Designing a Minibinder for a CSD Domain-Containing Protein

How do you cover a patch of exposed aromatic rings while satisfying the charges around it? Our target, a CSD domain-containing protein, poses this problem: tryptophan and phenylalanines lie on its strands, with lysines and acidic residues close by. Everything we say about binding, structures and outcomes alike, is computed rather than measured.

The target is: MASGTVKWFNAEKGFGFIEQDGGGPDVFVHYSEIKGAGYRELHEGEHVTFDIGQGPKGPQAQNITRG

The starting minibinder, 93 residues long, is: SEEEEKEKKKQIKLLKELKKKAEKEIKNPKSEKETKKIAKNIIKKAKEIAKKHKNAPAVLYVLDKLEKDDEDGLEKLKDLNNIIKILIKRYEQ

Modelled complex:
Amino acid sequence: MASGTVKWFNAEKGFGFIEQDGGGPDVFVHYSEIKGAGYRELHEGEHVTFDIGQGPKGPQAQNITRG
Amino acid sequence: SEEEEKEKKKQIKLLKELKKKAEKEIKNPKSEKETKKIAKNIIKKAKEIAKKHKNAPAVLYVLDKLEKDDEDGLEKLKDLNNIIKILIKRYEQ
């Protein structure tokens, strides 16, 4: 379980990057990993929790929960 | 090594120059056609720099998607500005 702050997210394209709490590389996020009801988008500055998994483009955020 | 630090510093300088170009156009946009040309040029150069980094395949993917989408040139530049900031951080690590 990791946590971080959304650095940038493009809702039209459905992807972005999260800045990890405690340092490390920014982690790629795809909209399909956003949990919960409502719109599958993130906003810059939003705090999130997530798992880090391996994707075809390297590490990516999975099972993303707001808060 | 000293050679690796020199190359890293060079790439960061190039990325900062690209970011300044994007910011300048965002502040005072020209025609949509010219703005799209500027964005395409910056994306091409940023992709070349991203290819040189060992751990930037997600950044390269995002740049490729931005290059291929038919969207407003100004919006491309705004997204590109954020993506270049991410790439600069990768080089600084």
């Amino acid at each position: 379980m990791a946590s971080g702050t959304v650095k940038w997210f493009n809702a039209e394209k459905g992807f972005g990057f999260i800045e990890q709490d405690g340092g490390g590389p920014d982690v790629f996020v795809h909209y399909s990993e956003i949990k919960g009801a409502g719109y599958r988008e993130l906003h810059e500055g939003e705090h999130v929790t997530f798992d880090i998994g391996q994707g075809p483009k390297g590490p990516q955020a999975q099972n993303i929960t707001r808060g | 090594s000293e050679e690796e630090e020199k190359e890293k510093k060079k790439q960061i300088k190039l990325l900062k120059e690209l970011k300044k170009k994007a910011e300048k156009e965002i502040k005072n946009p020209k025609s949509e056609k010219e703005t799209k040309k500027i964005a395409k040029n910056i994306i091409k150069k940023a992709k070349e720099i991203a290819k040189k980094h060992k751990n930037a395949p997600a950044v390269l993917y995002v740049l490729d998607k931005l290059e291929k989408d038919d969207e407003d040139g100004l919006e491309k530049l705004k997204d590109l500005n954020n993506i270049i900031k991410i790439l600069i951080k990768r080089y600084e690590q």

The binder lays helices 3 and 4 across target W8, F15, F17 and F28, and the loop between them meets target K13. Each step mutates the baseline, meaning the best design so far.

Problem 1. Binder Y61, in helix 3, rests against target F15, F28 and K57; binder N82, in helix 4, touches target W8. Tell me if Y61→A/N82→V compromises binding.

Solution. Yes, predicted binding is compromised. V82 still touches target W8, but A61 keeps only target F28, and the binder shifts. Losing the aromatic ring is a plausible cause, though the mutations are not separated.

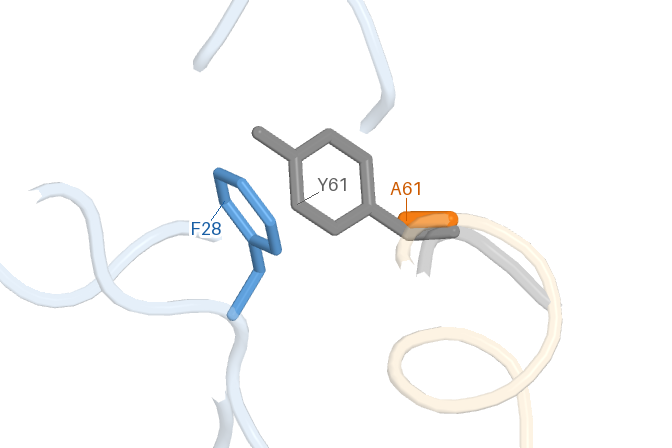
Y61→A near target F28, with the old binder laid onto the new pose; the old side chain is gray, the new one orange and the target blue. Here and below, any dashes link polar atoms that lie close in one sampled model; the text follows the consensus of the predictions, so the two can differ.

Problem 2. Binder K16 and E17, in helix 1, have no lasting target contact. What happens to affinity when they change along with that same tyrosine, in K16→E/E17→A/Y61→A?

Solution. Predicted affinity falls. A61 touches target F28 and K57 but loses F15, and the binder shifts again. Both setbacks share Y61→A, which suggests that alanine is too small to replace the ring unaided.

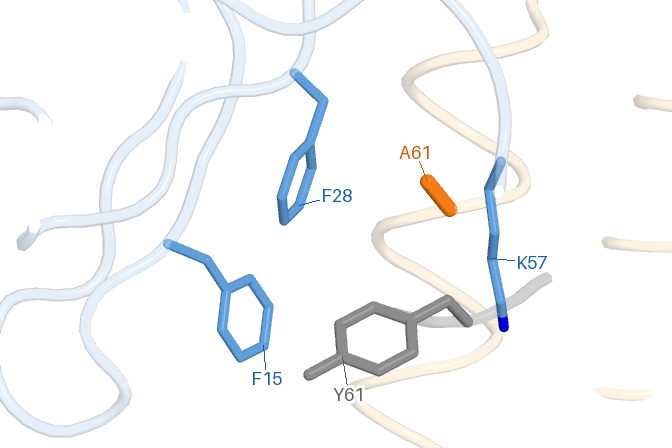
Y61→A with target F15, F28 and K57.

Problem 3. Binder A58, a helical turn from Y61, sits against target F17 and F28. Would you expect A58→W/Y61→I to raise or lower binding?

Solution. Neither; predicted binding is about unchanged, and the baseline stays. W58 extends to target P56, K57 and G58 and hydrogen-bonds to the backbone of target G58 and P59, while I61 keeps only target K57. Gains at one position may offset losses at the other.

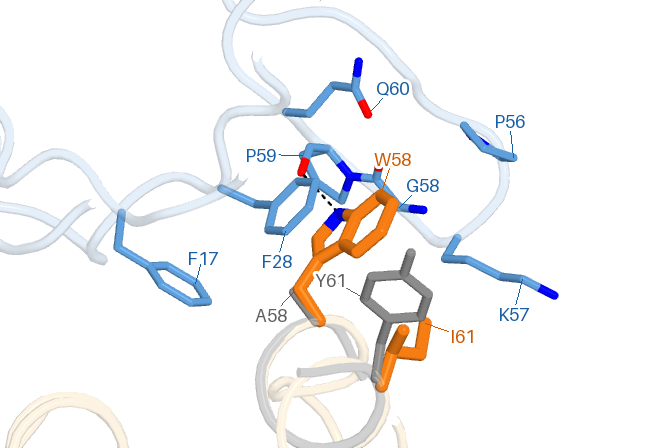
A58→W/Y61→I with target F17, F28 and P56 through Q60.

Problem 4. Binder D70 lies in the loop after helix 3, without a steady partner on the target. Is D70→E an improvement over the baseline?

Solution. No, it is computed to be on par, and is not kept. Glutamate preserves the charge and likewise finds no partner. A salt bridge appears between binder D79 and target K13, without evident benefit.

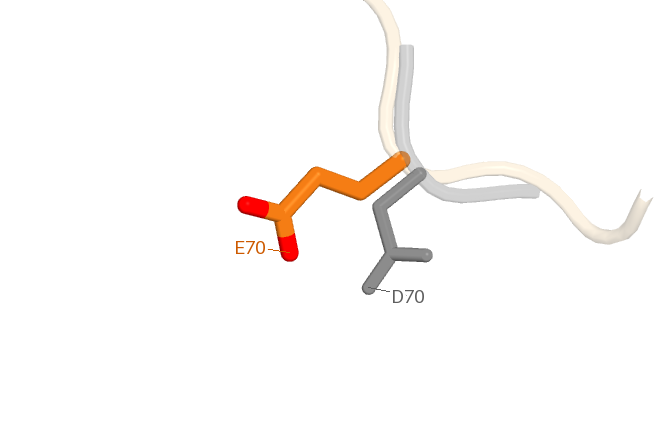
D70→E, with no target residue near enough to draw.

Problem 5. Binder P57, in helix 3, touches target K57, and binder K85, in helix 4, grazes target K7. If we make P57→Q/K85→Y, does binding suffer?

Solution. No, it is predicted to hold steady, and the baseline stands. Q57 keeps target K57 and Y85 settles against target K7, while binder K89 loses its packing against target D26. These small changes may cancel.

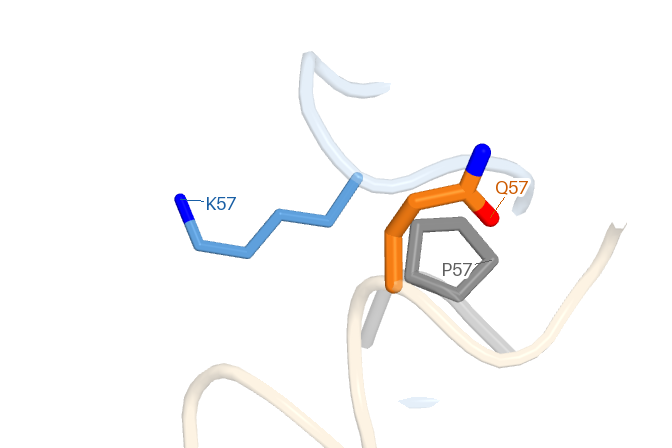
Binder P57→Q beside target K57.

Problem 6. Binder D79, in helix 4, lies against target W8 and hydrogen-bonds to target N10. Tell me if D79→R compromises binding.

Solution. Yes, predicted binding is severely compromised. The binder can no longer be placed reliably, so we have no new contacts to read. A long, positive arginine probably cannot reproduce the short aspartate's hydrogen bond, and target K13 may repel it.

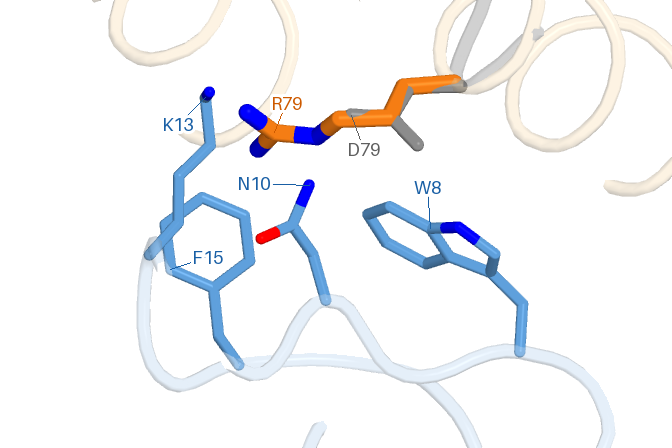
D79→R laid onto the earlier design's pose, with target W8, N10, K13 and F15.

Problem 7. Binder L66, in helix 3, only brushes target K13. What happens to affinity when we introduce L66→V?

Solution. Predicted affinity falls sharply. V66 meets target F15, but the binder shifts: its Y61 leaves that ring, and its K89 loses a salt bridge to target E19. Shorter and branched near the backbone, valine may disturb how this helix sits.

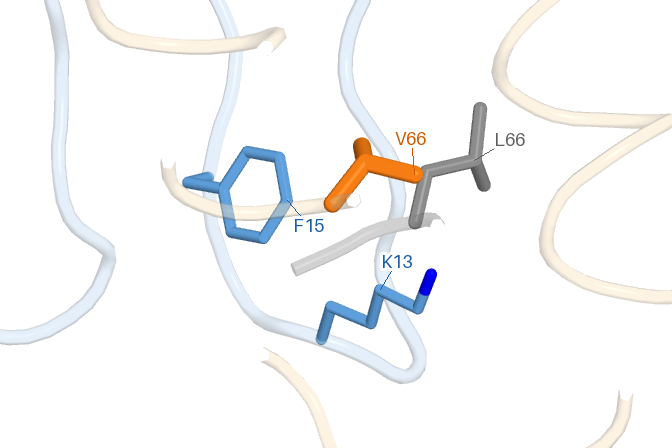
L66→V with target K13 and F15.

Problem 8. Return to binder P57, which leans on target K57. Relative to the baseline, should P57→S raise or lower binding?

Solution. Raise it, by the prediction, and this variant becomes the baseline. S57 keeps the same partner, and binder K85 now lies against target K7. Serine may let the helix settle more freely, but glutamine also removes the proline in step 5, alongside K85→Y, without a gain. The contacts do not fully explain the difference.

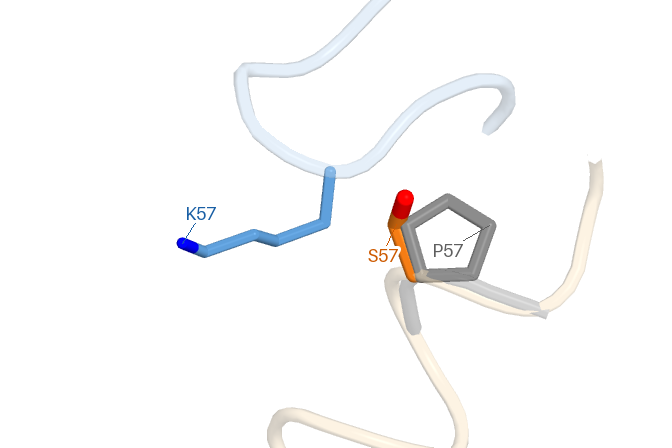
Binder P57→S beside target K57.

Problem 9. Binder E71, in the loop, forms a salt bridge with target K13. Is E71→W an improvement over the baseline?

Solution. No, its modelled binding is on par, and we keep glutamate. W71 makes no lasting target contact. The bridge seems dispensable, perhaps because binder D69 also pairs with that lysine.

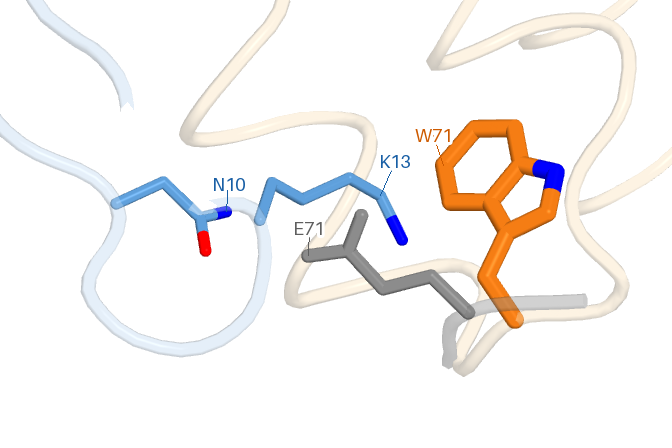
E71→W with target N10 and K13.

Problem 10. Binder L66 now rests on target K13, while binder I38, in helix 2, and D72, in the loop, have no regular target partner. If we make I38→V/L66→F/D72→V, does binding suffer?

Solution. No, predicted binding improves, and all three mutations enter the baseline. F66 touches target W8, K13 and F15, while V38 and V72 remain off the interface. A ring joining the target's aromatics is the likeliest explanation, and fits the setback with the smaller valine, but no variant isolates it.

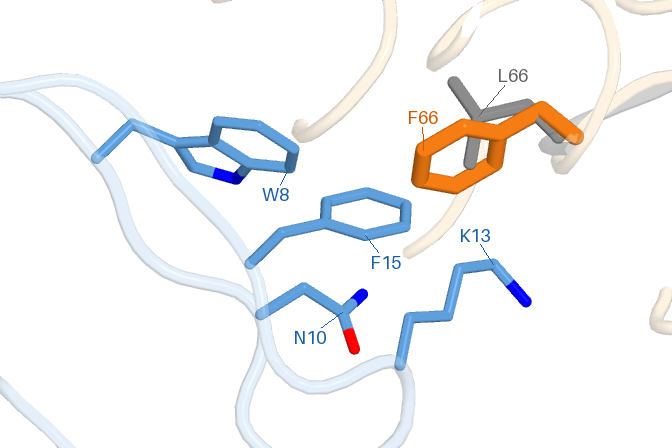
L66→F with target W8, N10, K13 and F15.

Problem 11. In helix 4, binder I86 touches target K7, F17 and D26, and binder R90 hydrogen-bonds to the backbone of that aspartate. Tell me if I86→V/R90→V compromises binding.

Solution. Yes, the predicted loss is large, and no dependable bound arrangement emerges. Valine has less reach than isoleucine, and its side chain cannot donate arginine's hydrogen bond. Either loss, or both, could be responsible.

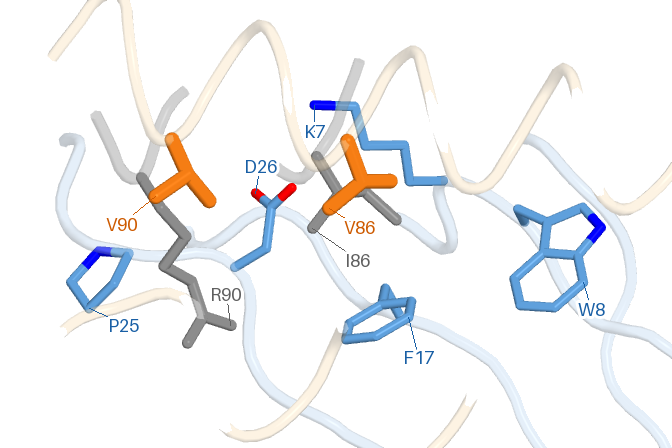
I86→V/R90→V with target K7, W8, F17, P25 and D26.

Problem 12. In helix 3, binder V62 nestles among target W8, F15, F17 and F28, and binder K65 touches target F15. In helix 4, binder K89 forms salt bridges with target E19 and D26. What happens to affinity with V62→E/K65→L/K89→A?

Solution. Computed affinity drops steeply, and the binder's position becomes uncertain. Burying a carboxylate among nonpolar rings is probably costly, as it sheds water without gaining a countercharge. Alanine also cannot form the salt bridges, so we cannot assign the blame.

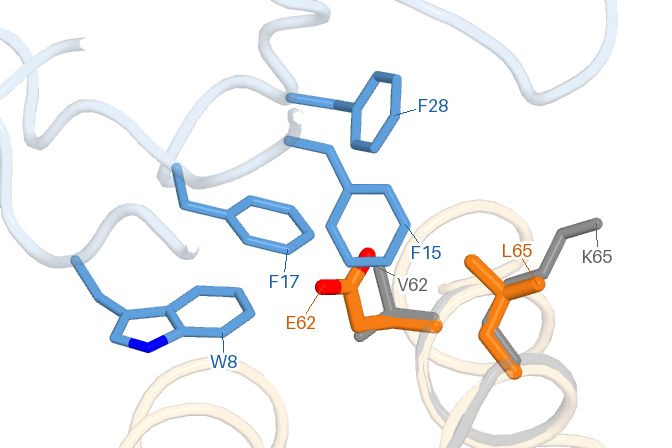
V62→E/K65→L laid onto the earlier design's pose, with target W8, F15, F17 and F28.

Problem 13. Binder N82 lies against target W8. Would you expect N82→A to raise or lower binding?

Solution. Neither; predicted binding stays about the same, and the baseline is unchanged. A82 still touches target W8, suggesting that a methyl group suffices and the amide adds little.

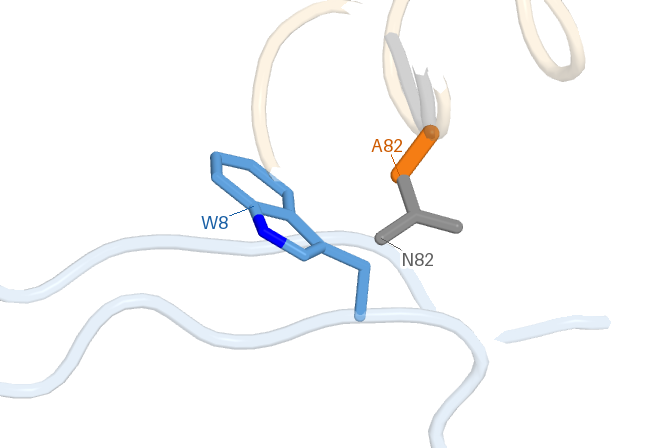
N82→A beside target W8.

Problem 14. Binder V59, in helix 3, just skims target F17, and binder N82 still meets target W8. Is V59→I/N82→A an improvement over the baseline?

Solution. Yes, a predicted improvement, and both mutations are carried forward. I59 now rests against target F17, while A82 keeps target W8. Since N82→A alone is neutral, the gain probably comes from isoleucine's extra carbon reaching the ring, though the two could cooperate.

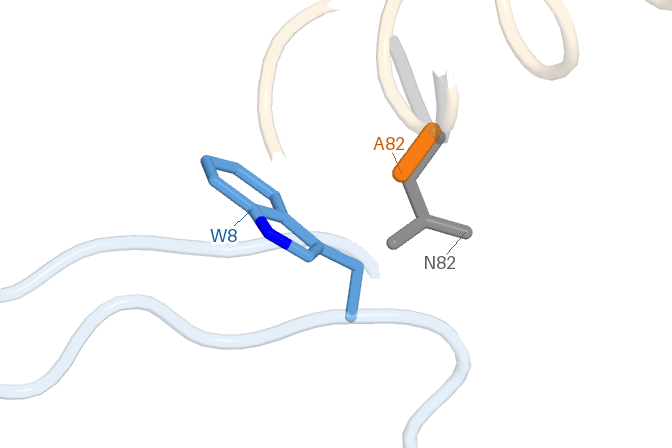
The N82→A mutation of this pair, beside target W8.

Problem 15. Binder A58 touches target F17 and F28; binder A82 and I83, in helix 4, touch target W8. If we make A58→W/A82→V/I83→W, does binding suffer?

Solution. Yes, predicted binding suffers greatly. W58 trades target F17 for the target stretch from G55 to P59, V82 keeps target W8, and W83 spreads over target W8, F15 and F17. Meanwhile binder I59 loses target F17, and binder V62 loses target W8 and F17. The added bulk seems to displace well-fitted neighbours. W58 is tolerated in step 3, so W83 or the combination may be at fault.

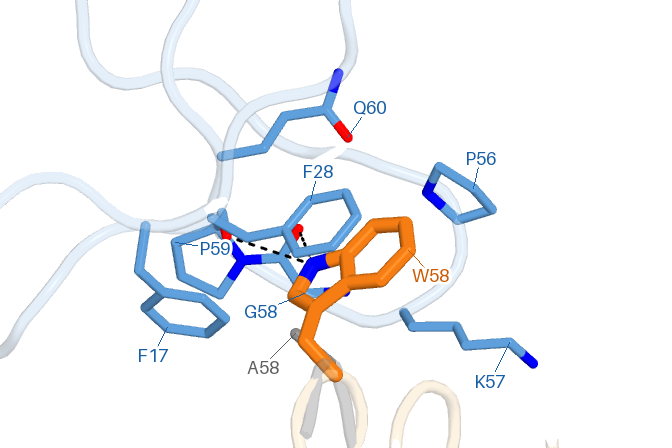
A58→W with target F17, F28 and P56 through Q60.

Problem 16. Binder A58 and V62 sit on the target's aromatic patch, and binder D69, in the loop, pairs with target K13. Tell me if A58→L/V62→E/D69→L compromises binding.

Solution. Yes, modelled binding is badly compromised, with no trustworthy placement of the binder. V62→E is shared with step 12, making buried charge the leading suspect, although crowding at position 58 or removal of the salt bridge could contribute.

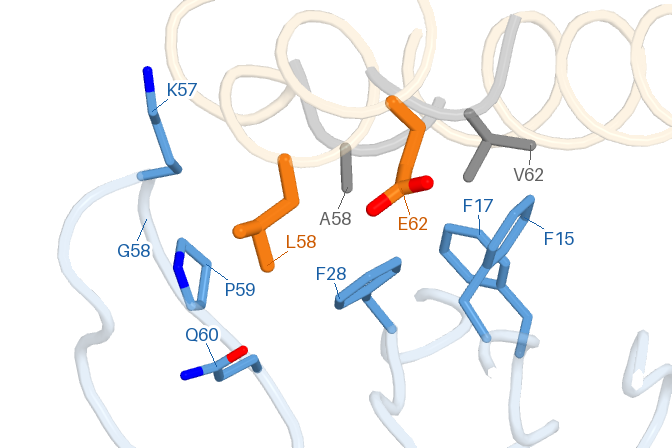
A58→L/V62→E with target F15, F17, F28 and K57 through Q60.

The best design overall comes from step 14 and carries I38→V/P57→S/V59→I/L66→F/D72→V/N82→A. It is predicted to bind far better than the start, and its interface is modelled with confidence.

Its sequence is: SEEEEKEKKKQIKLLKELKKKAEKEIKNPKSEKETKKVAKNIIKKAKEIAKKHKNASAILYVLDKFEKDDEVGLEKLKDLNAIIKILIKRYEQ

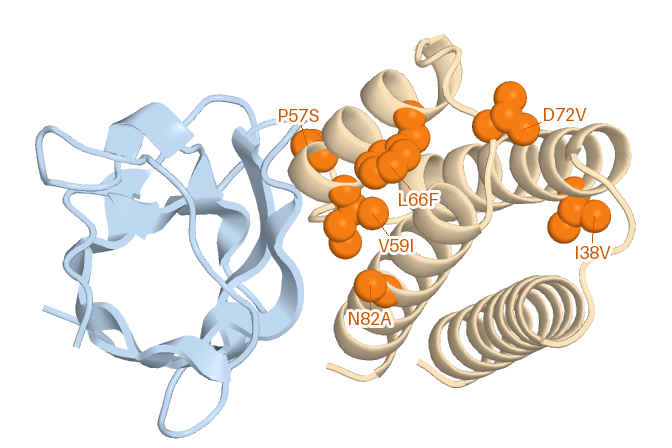
The whole final complex, with the target pale blue, the binder pale orange and side chains that differ from the start as orange spheres.

So what does this target want? Over its W8, F15, F17 and F28, the predictions favor a closely fitted nonpolar binder surface: small A58 and aliphatic I59, V62, I83 and I86, flanked by aromatic Y61 and F66. They prefer serine to proline at binder position 57, and accept alanine as readily as asparagine at 82.

Around the rim, they favor keeping polar partners: binder D79 hydrogen-bonding to target W8 and N10, binder D69 pairing with target K13, binder K89 with target E19 and D26, and binder R90 reaching the target backbone at D26. Of these, only D79 is tested alone. Binder positions 70 and 71 appear more forgiving.

The predictions argue against arginine at binder position 79 and valine at 66. From combined mutations, they also caution against a negative charge at 62, alanine at 61, shortening 86 and 90 together, and crowding 58 and 83 with tryptophans at once. They favor added size where it reaches an aromatic ring without pushing its neighbours off the target.